The target is a hemerythrin-like domain-containing protein from an Alphaproteobacteria bacterium.

Target sequence: MIDAEHAELVNILNDMTEGYRSKDIGHCKESWQLFCEKLEQHFDSEEKIMASFNYVKEEHNNCHQKILGQTLAVGRDCETLEDWRGCLYQIRDEILSQILRHDLHFAEHLIGIGYNEH

Starting nanobody, numbered sequentially along the chain: QVQLVESGGGLVQAGGSLRLSCAASGSIFSALVNGWYRQAPGKQRELVAAIFRRGITLYADSVKGRFTLSRDNAKNTVYLQMNSLKPEDTAVYYCNVYDYHDYWGQGTQVTVSS

Structure prediction before any mutation:
């Protein structure tokens, strides 16, 4: 369920915030890694759904690659607590917004081709 | 500890092709992301291509359509097929495995002459 996957992503960001508040750089890094992993899992699931309808939309998959690339870039070279504060704000304010807009667009597309979840 | 060994670099004329290989001593299948970075003299290291654990792959805009990253989990090896090479691709190419810690190869020089 896409809503459950979004909740999981938000929960990981909350864990990252707790790492920052606790001044625990290792926890911040672990949370960011988990966020990247779960984000790829989420996008991989979407790509498999699209492929199962014999539908290939290059722009959709390009969006996944861009969001993942941005997420990797923002946390990759973070070393200090201040670096992780900046990373957290970028993920919450910029990257999460892109994920949610992408998923709304994806859900609308599935409805347009007749896919319905009950 | 993961050890990474790059191969396949060298000198090639513009328009040519090279295939870089990176063999890992540990499993790269479970890594968060594997890929290639490059660094030209006087420049910062930049991402060339990366493959995430589940297979989603990304490329720098400058190499899209010319470079192909692939992974052979049975051989613990990632490959970078570089086609239509340009002098601007000249750099030291570094294999990278990221799984909580960064693991880097020693680098392999790619030189593209005009």

All structures, gains, losses and ties described here are computed rather than measured.

The first design makes two CDR3 changes, Y98L and D99G, and comes out level with the starting nanobody in the prediction. Y98 lies against the target's W32 and R76, whereas leucine reaches only W32. Glycine forms a backbone hydrogen bond to the target's Q33, which D99 only grazes. The loss and gain may cancel. The starting nanobody remains the template, the best design so far and the one each new design is built on and compared with.

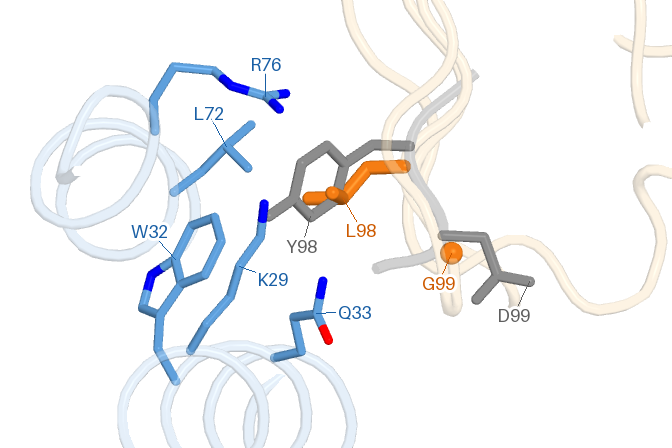
Y98L and D99G near the target's W32, Q33 and R76, with old side chains gray, new ones orange and target residues blue. In every panel, a dashed line is a polar contact in that particular model; the text counts only contacts that most of the models share.

L32Y, in CDR1, comes out far behind in the prediction. Like leucine, tyrosine rests on the target's Q33, C36 and E37, and it adds hydrogen bonds to the backbone of C36 and E37. These contacts do not explain the loss, though the ring may be an awkward fit against the helix. Leucine stays.

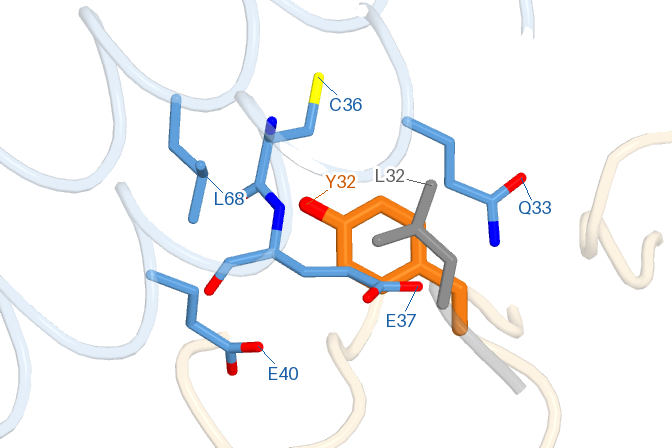
L32Y beside the target's Q33, C36 and E37.

With D99S and Y100K in CDR3, the design comes out ahead. Serine gains a backbone hydrogen bond to the target's Q33. Y100 leans on the target's K29 and makes a backbone hydrogen bond to it, but lysine finds no lasting partner. Trading a negative charge for a positive one may suit this acid-rich site, although neither change can be credited alone. Both enter the template.

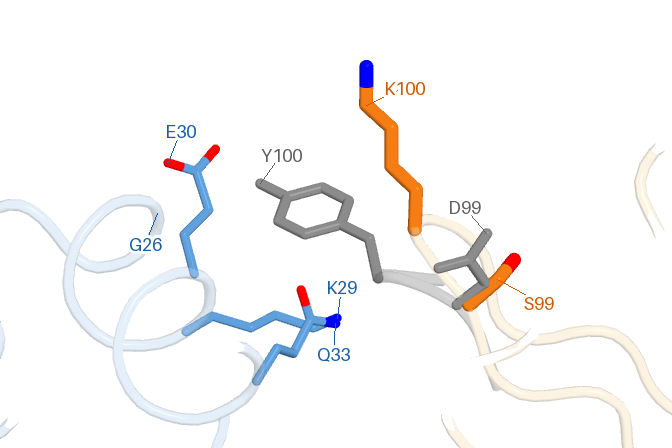
D99S and Y100K near the target's K29, E30 and Q33.

Combining R54Y, G55K and I56G in CDR2 puts the design far behind, with no reliable model of the complex. In the template, all three positions make backbone hydrogen bonds to the target's E40. I56 also nestles against E40, F43, D44 and L68, a surface that glycine has no side chain to cover. Moving the flexible glycine along the loop may also reshape it. The template is unchanged.

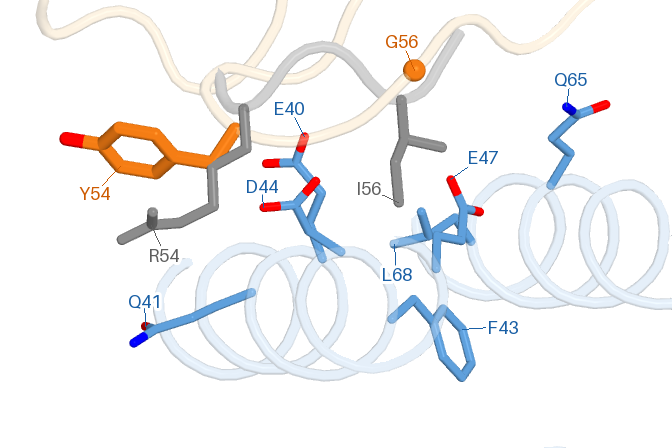
R54Y and I56G overlaid on the template's pose, near the target's E40, F43, D44 and L68.

The CDR2 changes F52W, G55L and I56A also come out far behind, and the binder's placement is uncertain. The template's F52 sits against the target's E40, L68 and L72. Tryptophan may crowd that spot, leucine may strain the turn at 55, and alanine offers much less nonpolar surface than I56. None is kept.

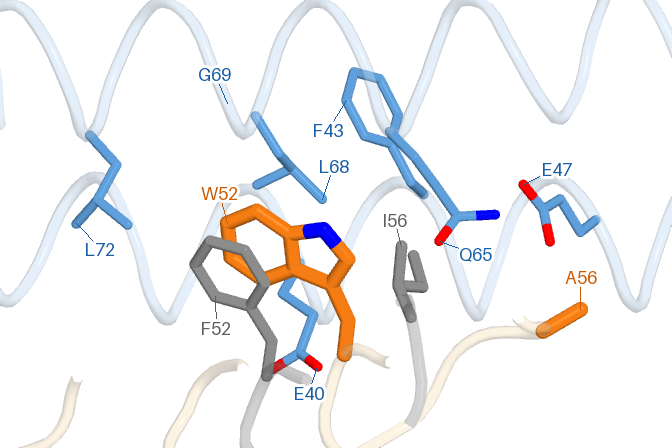
F52W and I56A among the target's E40, F43, L68 and L72.

Pairing L32N in CDR1 with D102S in CDR3 leaves the design well behind the template and without a dependable pose. Asparagine puts a polar amide where leucine covers the target's C36, and serine lacks the charge for D102's salt bridge to the target's R76. Either could be costly, and both are dropped.

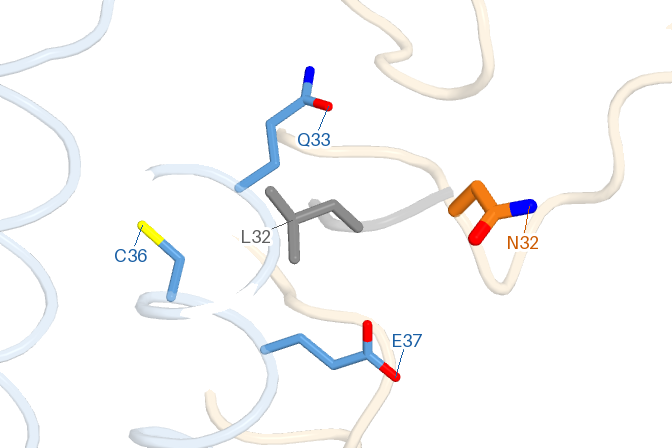
L32N overlaid on the template's pose, beside the target's Q33, C36 and E37.

A design with R53Y and R54D in CDR2 and D102E in CDR3 falls far behind, with no convincing position on the target. Tyrosine cannot replace R53's salt bridge to the target's E37, and aspartate at 54 would bring negative charge toward the target's E40 and D44. Repulsion is a plausible cause, though the longer acid at 102 may contribute. The template stands.

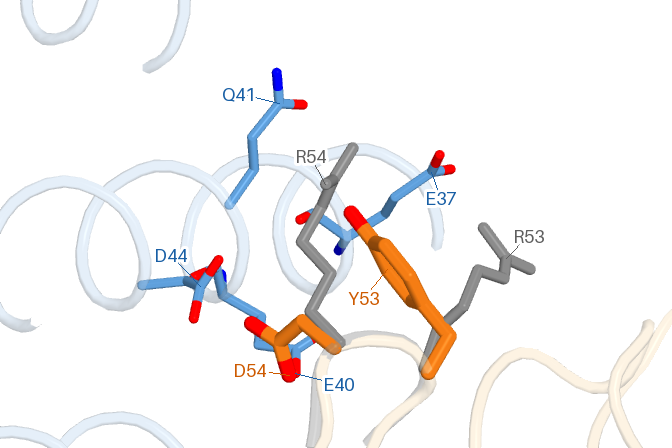
R53Y and R54D overlaid on the template's pose, facing the target's E37, E40, Q41 and D44.

The single CDR2 change L58V comes out ahead in the prediction. Leucine in the template contacts the target's L68 and G69, while valine contacts Q65. A shorter side chain may sit more comfortably against this helix, but the contacts alone do not show why it is favored. V58 joins the template.

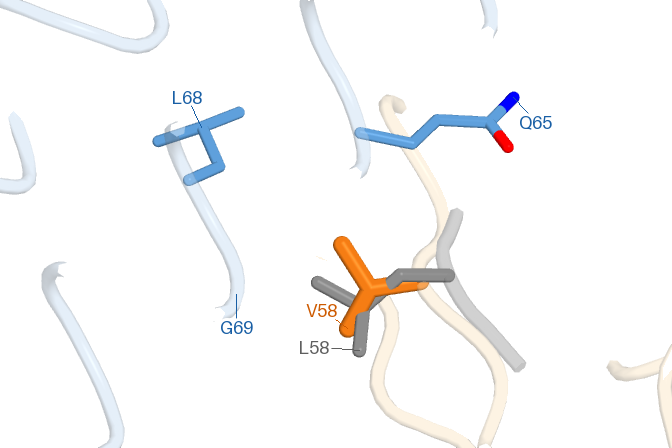
L58V next to the target's Q65, L68 and G69.

F52D, R54F and G55S together put the design far behind, and no trustworthy pose emerges. Aspartate would place a charge beside the target's L68 and L72 and close to its acidic E40. Phenylalanine cannot form the salt bridge that R54 makes with E40 in this template, and serine may restrict the turn. All three are discarded.

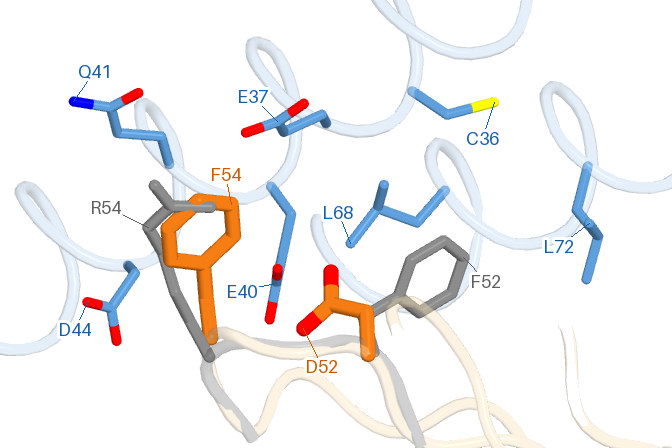
F52D and R54F overlaid on the template's pose, near the target's E40, D44, L68 and L72.

The CDR2 pair F52L and T57S comes out far behind. Leucine keeps contact with the target's E40 and L72 but no longer reaches L68, while serine, like threonine, only brushes Q65. The binder's R54 gains a salt bridge to the target's D44 but also approaches the like-charged K48. Poorer filling at 52 is a likely cause, though it is not tested alone. F52 and T57 stay.

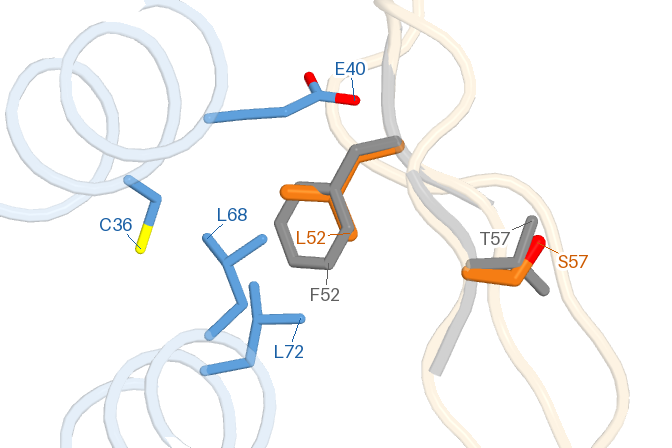
F52L and T57S, with the target's E40, L68 and L72.

With A50P in CDR2 and D102E in CDR3, the prediction puts the design far behind and cannot place it with confidence. A50 has only glancing contact with the target's L72, so proline may act by distorting the binder's own strand. Glutamate keeps D102's charge, but its extra length could misalign the salt bridge to the target's R76. Neither is adopted.

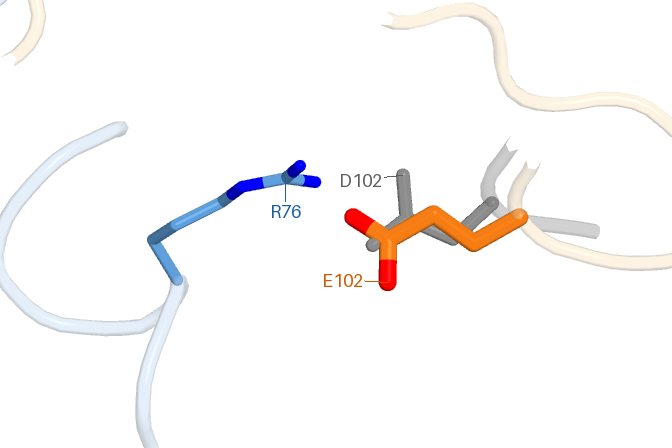
D102E overlaid on the template's pose, beside the target's R76.

Making F29A and V33T in CDR1 along with R53K in CDR2 brings the design out ahead. Position 29 has no stable contact with the target before or after. Threonine, similar in shape to valine, still rests on the target's L72, and lysine preserves both the salt bridge to E37 and the backbone hydrogen bond to E40. The contacts thus leave the gain unexplained. All three changes pass into the template.

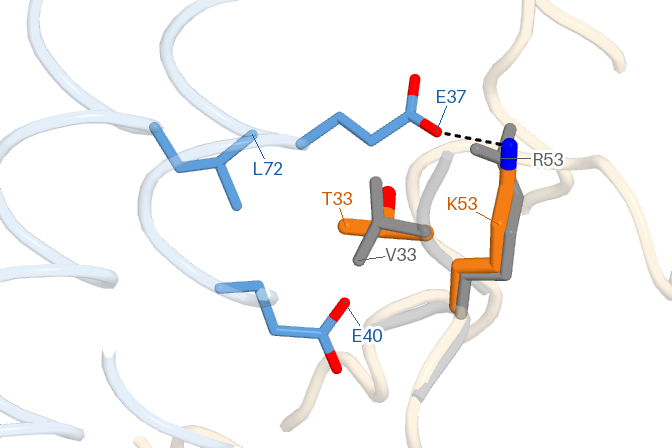
V33T and R53K, with the target's L72, E37 and E40.

V58I in CDR2 with Y98L in CDR3 comes out about even. In this template V58 touches the target's Q65, L68 and G69, whereas isoleucine touches only Q65. Leucine at 98 here keeps both of tyrosine's partners, W32 and R76, and the binder's framework residue Y37 gains packing against R76. A second tie involving Y98L suggests that the aromatic ring is dispensable. The template stays as it is.

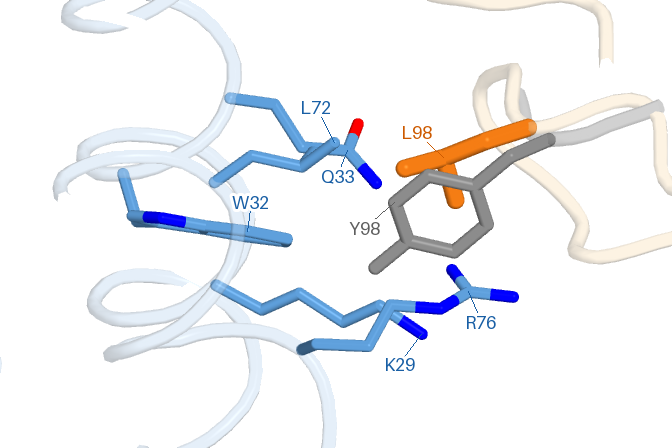
Y98L near the target's W32 and R76.

A50I and F52K in CDR2, joined by S99Y in CDR3, leave the design far behind, with its pose unresolved. Lysine would bring a charge to the target's L68 and L72, where F52 offers a nonpolar ring. Added bulk at 50, near L72, or at 99, near the target's Q33, could also interfere. None is carried forward.

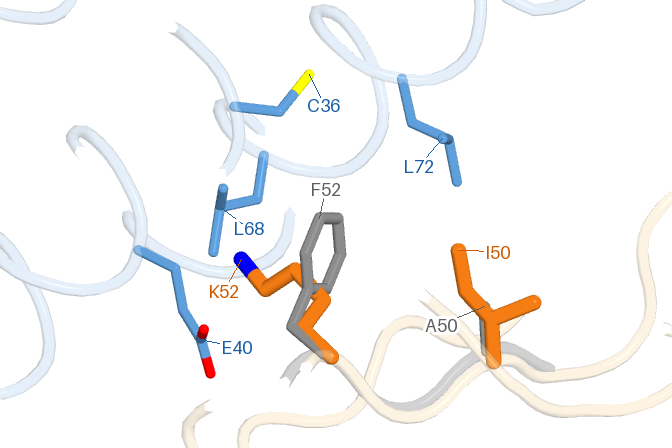
A50I and F52K overlaid on the template's pose, near the target's E40, L68 and L72.

I56L in CDR2 and S99G in CDR3 finish roughly level with the template. Leucine keeps the backbone hydrogen bond to the target's E40, covers the same surface as isoleucine and also reaches E47. Glycine retains serine's bond to the target's Q33, as befits a contact made through the backbone. With no clear gain, I56 and S99 remain.

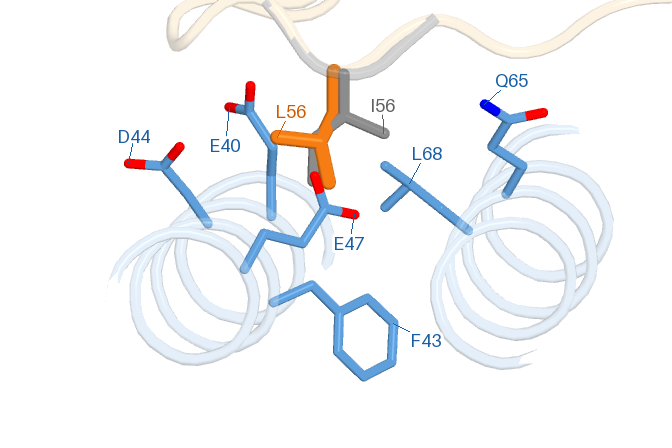
I56L among the target's E40, F43, D44, E47 and L68.

R54N, alone in CDR2, comes out far behind in the prediction. Asparagine keeps the backbone hydrogen bond to the target's E40 and still touches E40 and D44, but loses Q41. Elsewhere, the binder's Y98 gains contact with the target's L72. Arginine's reach and positive charge probably matter beside these two acids, which fits the large losses in every design that replaces it. R54 is retained.

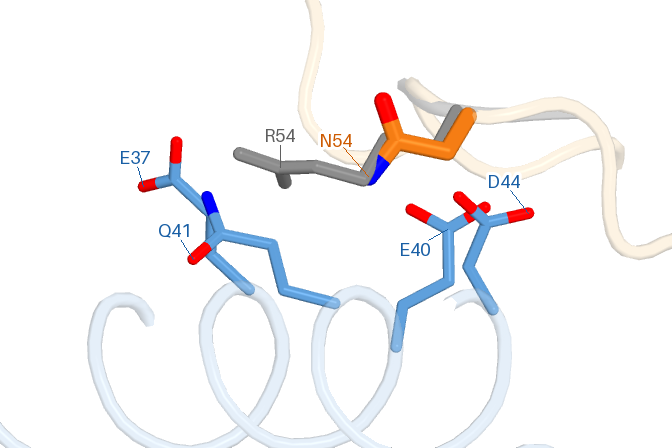
R54N facing the target's E40, Q41 and D44.

The best design overall carries F29A, V33T, R53K, L58V, D99S and Y100K. It comes out far ahead of the starting nanobody in the prediction, and its interface is modelled with confidence.

Final sequence: QVQLVESGGGLVQAGGSLRLSCAASGSIASALTNGWYRQAPGKQRELVAAIFKRGITVYADSVKGRFTLSRDNAKNTVYLQMNSLKPEDTAVYYCNVYSKHDYWGQGTQVTVSS

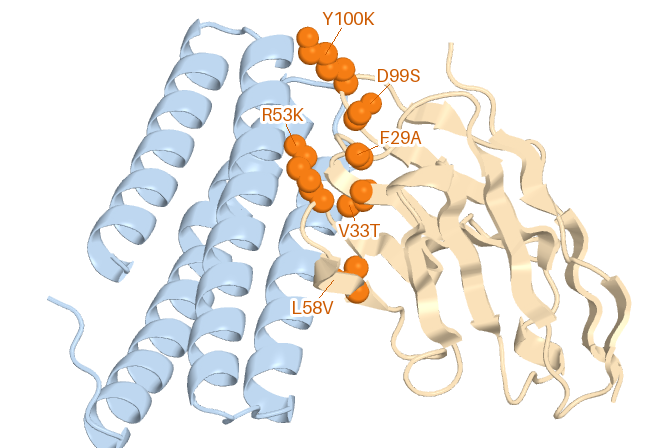
The final complex, with the target pale blue, the binder pale orange and side chains that differ from the start shown as orange spheres.

On this helical target, the predictions favor a CDR2 loop whose residues 53 to 56 make backbone hydrogen bonds to the target's E40. They favor positive side chains facing the nearby acids: lysine or arginine at binder position 53 for E37, and arginine at 54 for E40 and D44. Flanking these, phenylalanine at 52 covers the target's L68 and L72, and isoleucine or leucine at 56 covers F43 and L68.

Elsewhere on the binder, the predictions favor leucine at 32, compact branched residues at 33 and 58, tyrosine or leucine at 98, and a small residue at 99. The target's R76 is held by hydrogen bonds from the binder's Y37 and N96 and a salt bridge from D102.

The clearest changes to avoid are tyrosine at 32 and asparagine at 54, each predicted to be costly alone. Designs that replace F52, G55 or D102, or shrink I56, also come out far behind, but always with other changes present, so each of those warnings is less certain.